The starting design is a 94-residue minibinder that lays a helix and a strand against a WYL domain-containing protein from Bacillus. Every structure and binding outcome here comes from computation, not from measurement.

The target: MIHYYHVAPVSEQNHLDLILQAMMEDQIVKMTYTQYEHKRIRLQFLELFYRNGIWFTEAYDVQNKKWGIYRCDCMTDMMIEEETKDTLTKEALKALQLEHEKTYHDISFKCRLTEQGKEKFLKNHYPNMRLETIDDTPYIVGGYNQEELSYMTHYLISFGKHVKIEYPDELKESYLTQLQEMMDQY

The starting binder: GKEISEEIRKFVFRFIKIFLKFAERYGVFNDVEFSIFFEDNRVVVRFSAKDEKILKLFEKFAKKHFKDGKNSEKAKQTFESEFGLKVEEGRRRR

The predicted pose of the binder on its target:
Amino acid sequence: MIHYYHVAPVSEQNHLDLILQAMMEDQIVKMTYTQYEHKRIRLQFLELFYRNGIWFTEAYDVQNKKWGIYRCDCMTDMMIEEETKDTLTKEALKALQLEHEKTYHDISFKCRLTEQGKEKFLKNHYPNMRLETIDDTPYIVGGYNQEELSYMTHYLISFGKHVKIEYPDELKESYLTQLQEMMDQY
Amino acid sequence: GKEISEEIRKFVFRFIKIFLKFAERYGVFNDVEFSIFFEDNRVVVRFSAKDEKILKLFEKFAKKHFKDGKNSEKAKQTFESEFGLKVEEGRRRR
Repeated sequence: MIHYYHVAPVSEQNHLDLILQAMMEDQIVKMTYTQYEHKRIRLQFLELFYRNGIWFTEAYDVQNKKWGIYRCDCMTDMMIEEETKDTLTKEALKALQLEHEKTYHDISFKCRLTEQGKEKFLKNHYPNMRLETIDDTPYIVGGYNQEELSYMTHYLISFGKHVKIEYPDELKESYLTQLQEMMDQY
Repeated sequence: GKEISEEIRKFVFRFIKIFLKFAERYGVFNDVEFSIFFEDNRVVVRFSAKDEKILKLFEKFAKKHFKDGKNSEKAKQTFESEFGLKVEEGRRRR
């Protein structure tokens, strides 16, 4: 029995019906997005995809003018906006996606693992990362981009004491900050 | 029109259910990726997997489940003229 992802059904938790409608009709959806903190955002969706048990959307934040990948199960209070000047065509959205992809994974990272960390990595990891063994020590090696910093931090936090970030310093600092915030809850 | 949009939505949801059923049956949730996007008034469904054996298995599974579904000849003709199905090798974006 395999246990590391519970796939939510095609139900309301992932809002797939509403997202598909908004994609088809070139509509902006405003929502509360809660992954690390609660935010009100306005997204226009280009692509819906499933990876490793989680539904994601590739979307453009029309308010902050930023491309991103968002978890569908982190969206609540969603409302399709009436037609507005901020609305983009599918062609314009595709152009923004392509521009964003030019910087994809341009920040290299490396993390040392314990044997338990290695086992955890082998059960669940993302395409931007791979396992390397150097002098009998297992490492995660890969790349990310700046918008993925919080995502990478959260993933690595889940390893507890079984991961040590070697570089880059920004990822290490993000990890340590998150760890301190967790300690401050007590 | 609106009828076409509704039919596309139902088709996409049917594909999503087939994909999830496949991933559960074969225990490959972590080895596959499924995406949906729209291109020039066509819906595109893209399936990606780590190796060709999974890709071929999904193709057979999806084909069978479309055949076994409540497909009329009319719905089948609409699908072929208005929808694209892409099954690509396991090239993952990030």

The binder's first strand pairs with a target strand, with backbone hydrogen bonds from binder F34 to target Y50 and from binder I36 to target L48. The binder's first helix rests I8, V12 and F13 on a target helix bearing L20 and M24, a greasy patch that binder F38 also covers. Farther along, binder I16, F19 and L20 meet the target's W55 and Y50. Salt bridges join binder R9 to target D17 and binder E33 to target R51, and an arginine-rich tail adds more.

Each trial edits the binder and is compared with the incumbent, the best design so far.

Trial 1 makes N30H, and predicted binding is unchanged. This loop asparagine only grazes target N52, while histidine rests against it. Binder R46 meanwhile loses its salt bridge to target E47. The starting design stays the incumbent.

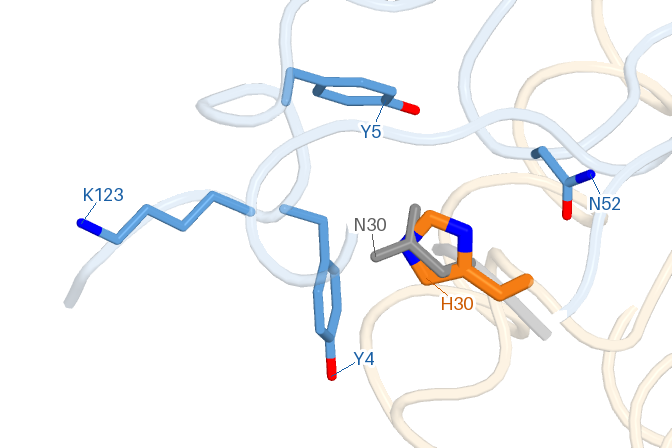
N30H near target N52, with the old side chain in gray, the new one in orange and target residues in blue. The close-ups each come from a single predicted structure, whose polar contacts are dashed; the discussion ignores those that don't recur across predictions.

Trial 2 combines I8R + E33Y + F34M + F37E, with no real change in predicted binding. In the helix, arginine leans on target M24 as isoleucine did. On the strand, Y33 trades the salt bridge with target R51 for contact with target F49, and M34 keeps the backbone bond but leaves target W55. Binder E37 finds an opposite charge in target K94 and a repelling one in target E47. Gains and losses may cancel, and nothing is kept.

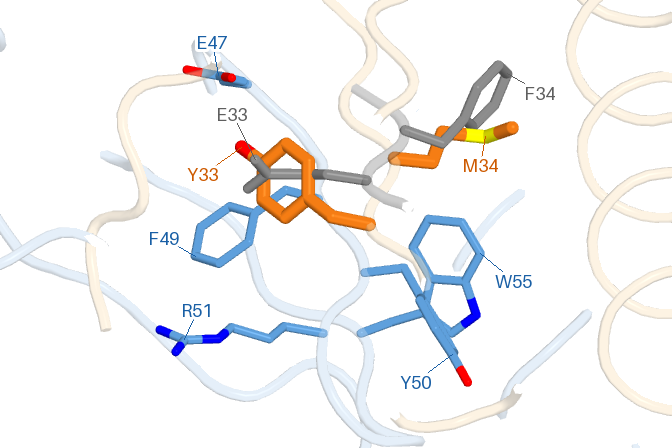
F34M and E33Y beside target F49, Y50, R51 and W55.

Trial 3, F19L + E33Q + F37Y + F38K, is expected to hurt binding. Binder L19 loses hold of target Y50, Q33 cannot form the salt bridge with target R51, and Y37 lies on target E47 as before. Binder K38 gains hydrogen bonds and a salt bridge to target D26, but gives up the ring's contact with target L20 and M23. Lost hydrophobic cover is a plausible cause, though no edit is isolated. The set is dropped.

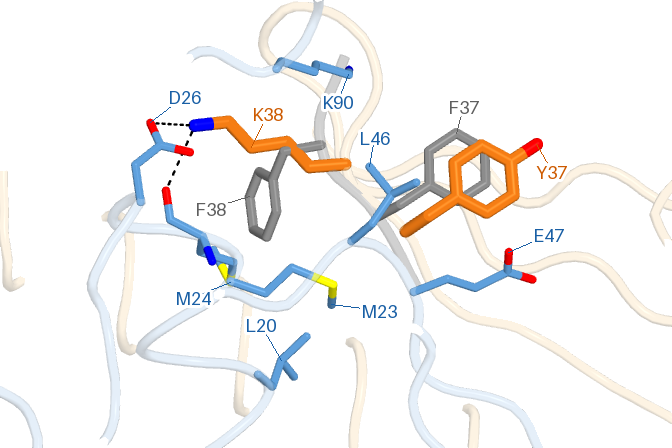
F38K and F37Y with target L20, M23, M24, D26, E47 and K90.

Trial 4 tries R93S and leaves predicted binding where it was. The tail arginine's salt bridges to target E47 and E58 give way to a serine against target Y104. Binder R94 picks up E47, so one arginine may be standing in for another. The incumbent stays.

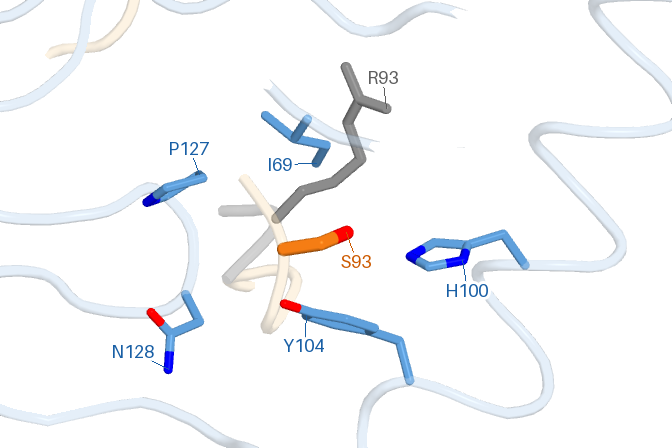
R93S near target H100 and Y104, with the old binder overlaid on the new pose.

With R9P + F13E + F19K + R94H in trial 5, predicted binding is sharply reduced. All three helix positions lose their grip: R9 on target D17 and M24, F13 on the surface around target L16 and L20, and F19 on target Y50. In the tail, H94 retains target Y104, and the binder as a whole moves. Proline can disrupt a helix, and charges are poor substitutes for rings on a greasy surface, so several causes are possible. These edits are discarded.

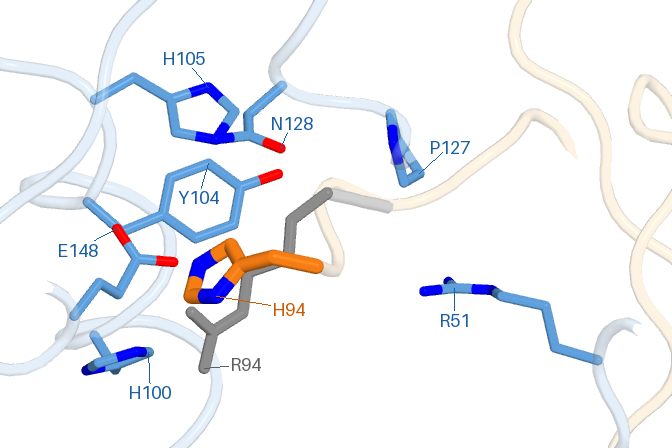
R94H among target R51, H100, Y104 and H105.

Trial 6 brings F13N + I16A + F37W + R92Y, and predicted binding holds level. The smaller N13 and A16 let go of the target helix and W55, respectively. Binder W37 stays on target E47, and Y92 meets target R51. The binder settles differently, with its I4 on target L20 and its I36 on target W55, which may compensate. Losing F13 is evidently survivable in this combination, but the incumbent is retained.

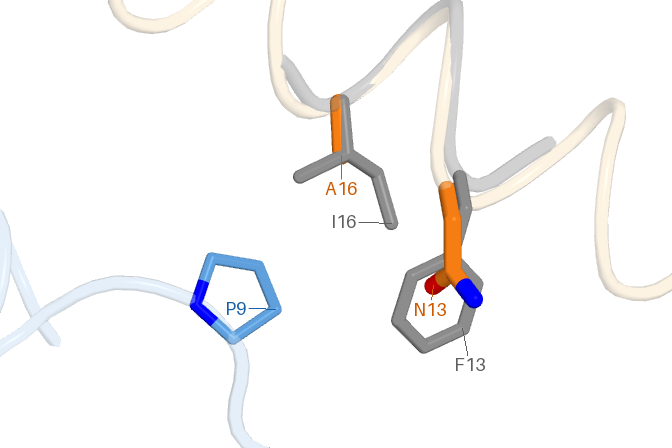
F13N and I16A near target P9, with the old binder overlaid on the new pose.

Trial 7, R9Y + F29L + E33Y + I36L, is expected neither to help nor to hurt. Binder Y9 replaces the salt bridge with a hydrogen bond to the backbone of target D17 and lies across target L20 and M24. Binder L29 swaps ring contacts for a backbone bond to target Y50, Y33 covers target F49 and R51, and L36 preserves the strand pairing. Both starting salt bridges, at 9 and 33, appear replaceable. None of this carries forward.

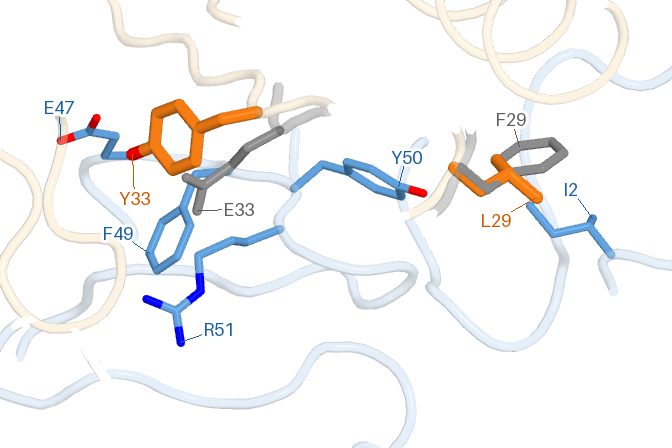
F29L and E33Y by target F49, Y50 and R51, with the old binder overlaid on the new pose.

Trial 8 makes V43F, and predicted binding is improved. Valine, on the binder's second strand, has no lasting contact with the target. Phenylalanine reaches target L20 and M24, joining the binder residues already around that patch. The likely benefit is fuller burial of these hydrophobic side chains, and as the only edit, V43F gets the credit. This design becomes the incumbent.

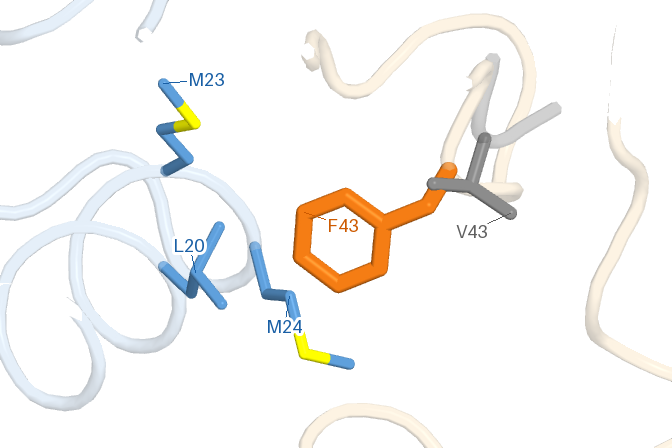
V43F with target L20, M23 and M24.

In trial 9, I8Y makes no difference to predicted binding. Isoleucine sits snugly on target M24, whereas tyrosine only brushes it. Close contact from this helix position seems optional, and the edit is left behind.

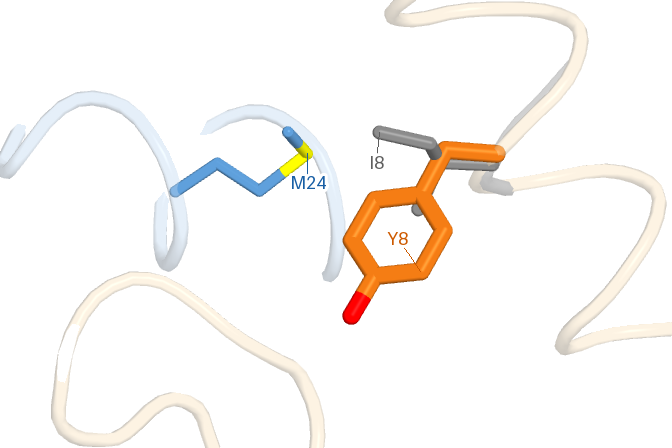
I8Y beside target M24.

Trial 10, I16E + F34Y + F43Q + R94Q, is predicted to diminish binding. Binder Q43 abandons target L20 and M24, and E16 only skims target W55. Binder Y34 keeps its backbone bond and adds contact with target Y50 and W55, while Q94 exchanges salt bridges to target E47 and E58 for contact with target H100 and H105. The binder also repositions. Losing the ring at 43 fits the drop, though the other edits may contribute. The incumbent stands.

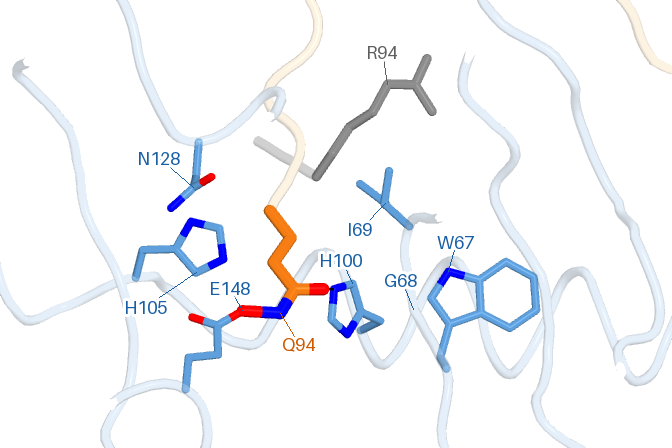
R94Q near target I69, H100 and H105.

Trial 11 reverses a charge with R9E, and predicted binding is about the same. Arginine pairs with target D17 and stretches over target L20, Q21 and M24. Glutamate touches only D17, acid against acid. The binder adjusts its seat, with its I16 reaching target V10, but the contacts do not clearly explain the tolerance. R9 stays.

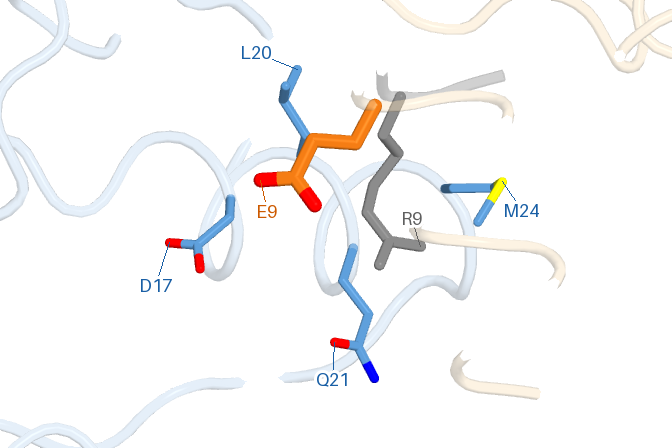
R9E with target D17, L20, Q21 and M24.

F13T + F34N + E39D + R91K, in trial 12, is expected to hurt binding badly. Binder T13 offers a hydrogen bond to target D17 in place of broad contact with target Q13, L16, D17 and L20. Binder N34 keeps the strand pairing, D39 keeps the salt bridge to target K94, and K91 loses only a glancing contact. Trial 6 tolerated a polar residue at 13, so that loss alone is an incomplete explanation. Threonine's poor fit to helices, or a polar side chain at 34, may add to it. The set is rejected.

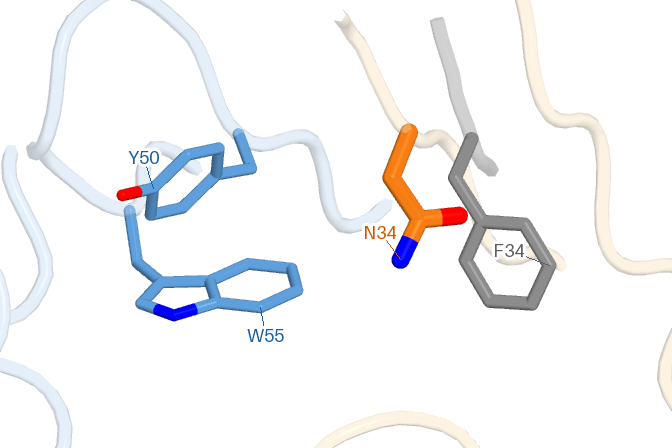
F34N beside target Y50 and W55.

Trial 13 tests R94H alone, and predicted binding is unchanged. The arginine's salt bridges to target E47 and E58 disappear, along with its other contacts, leaving a histidine that just reaches target R51. A well-connected tail residue can apparently contribute little, and this edit is an unlikely culprit for trial 5. The incumbent remains.

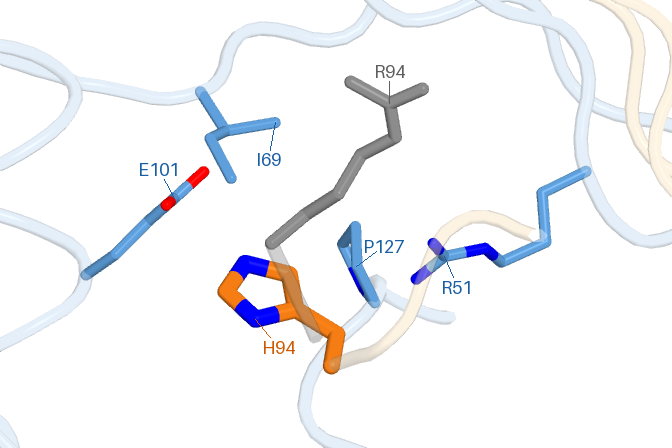
R94H near target R51 and I69, with the old binder overlaid on the new pose.

Predicted binding falls steeply with F13P + F37M + F43N + R91K in trial 14. Binder P13 scarcely reaches target L20, and N43 leaves both L20 and M24. Binder M37 still meets target E47, and K91 makes no lasting contact. The binder slides, its R9 switching from target D17 to E25. Removing two rings from the same patch while putting proline in the helix probably accounts for the loss. Nothing is adopted.

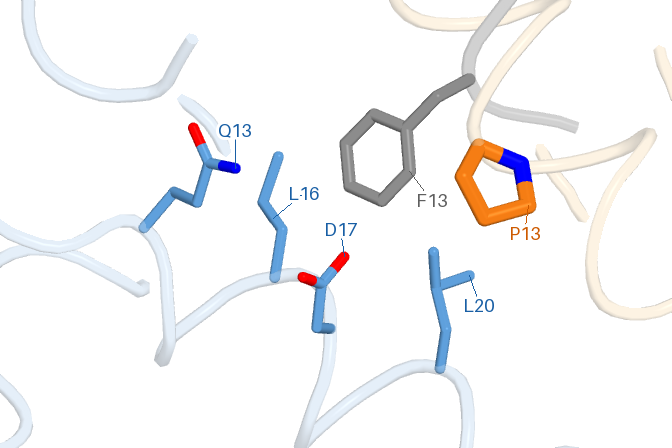
F13P with target Q13, L16, D17 and L20.

Trial 15, R92Q, has no appreciable effect on predicted binding. Binder R92 touches target R51 and forms a backbone bond with it, despite their matching charges. Glutamine disengages and binder R93 moves up to R51, another sign of an adaptable tail. The edit is not kept.

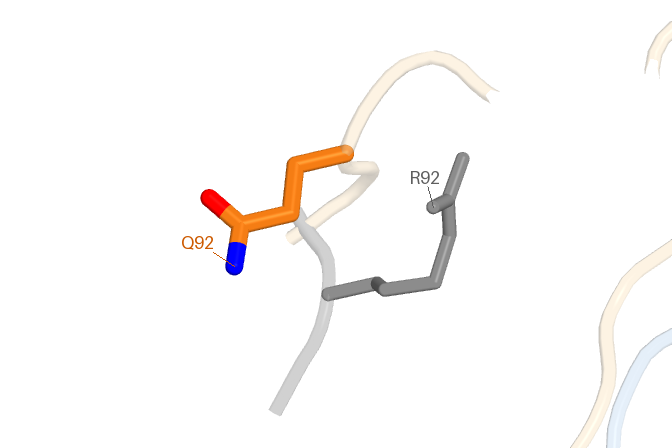
R92Q, with the old binder overlaid on the new pose and no target residue near enough to draw.

Trial 16, L20E + A23V + F34L + S35A, is predicted to boost binding. In the helix, position 20 exchanges leucine's contact with target Y50 for a glutamate that lies against target W55 and hydrogen bonds to it. Binder V23 just reaches target Y50, and binder F19 now touches W55 too. On the strand, L34 preserves the backbone bond, while A35 gives up serine's hydrogen bond to target E47. Tryptophan's ring NH is a natural partner for a carboxylate, making E20 an attractive explanation, but the credit belongs to the group. All four edits enter the new incumbent.

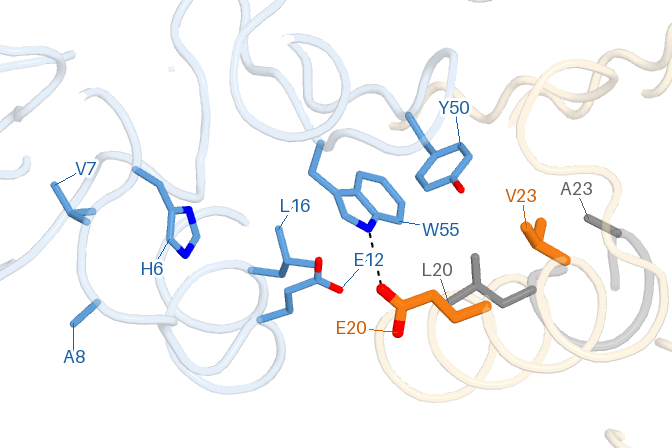
L20E and A23V near target Y50 and W55.

Trial 17 makes F29L + F37W + F43W + R93T, and predicted binding stays level. Binder L29 settles on target G53, W37 remains on target E47, and T93 loses a faint contact. Binder W43 covers target L20 and M24 and extends to M23, while binder I36 loses side-chain contact with target L48. A larger ring at 43 seems acceptable, with no evident advantage in this company. The incumbent is retained.

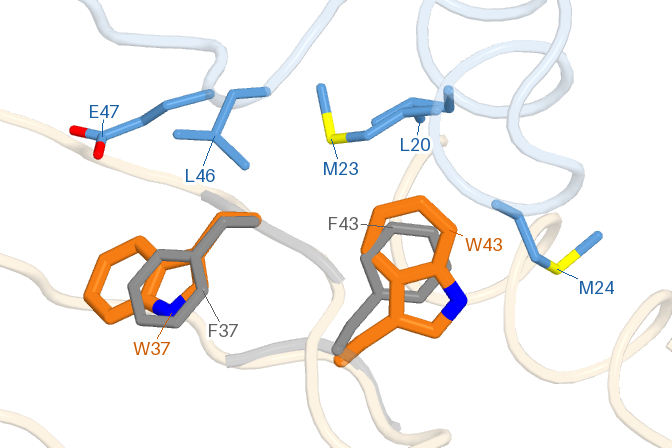
F43W and F37W with target L20, M23, M24 and E47.

The best design overall comes from trial 16. It carries L20E + A23V + F34L + S35A + V43F, has a confidently modelled interface, and is predicted to bind better than the start.

Its sequence: GKEISEEIRKFVFRFIKIFEKFVERYGVFNDVELAIFFEDNRFVVRFSAKDEKILKLFEKFAKKHFKDGKNSEKAKQTFESEFGLKVEEGRRRR

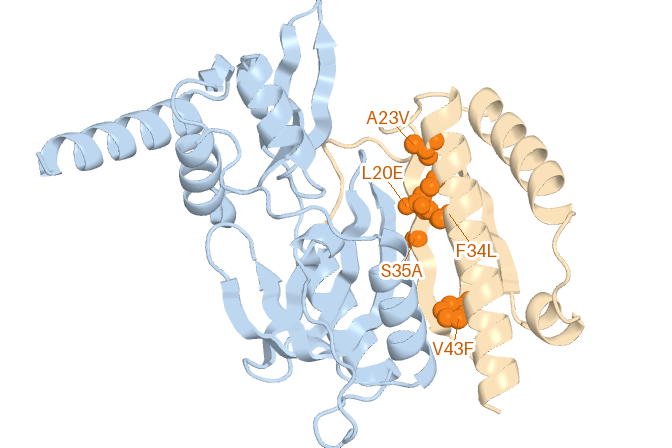
The final complex, with the target in pale blue, the binder in pale orange and side chains that differ from the start as orange spheres.

For this target, the predictions favor hydrophobic cover over its L20 and M24. An aromatic ring at binder position 43 has the clearest support, with V12, F13 and F38 around it. They also favor keeping the backbone pairing from binder 34 and 36 to target Y50 and L48. Phenylalanine, methionine and leucine all appear workable at 34. Around target Y50 and W55, the favored arrangement is an aromatic F19, an aliphatic I16 and a hydrogen-bonding E20, the last supported only together with V23, L34 and A35.

The predictions are more relaxed about binder positions 8, 9 and 30 and the tail at 92 to 94, where even salt bridges can be lost at little apparent cost. They argue against proline in the binding helix, polar replacements at 38 or 43, and stripping the ring from 19 or several rings at once, although each of those warnings rests on combined edits.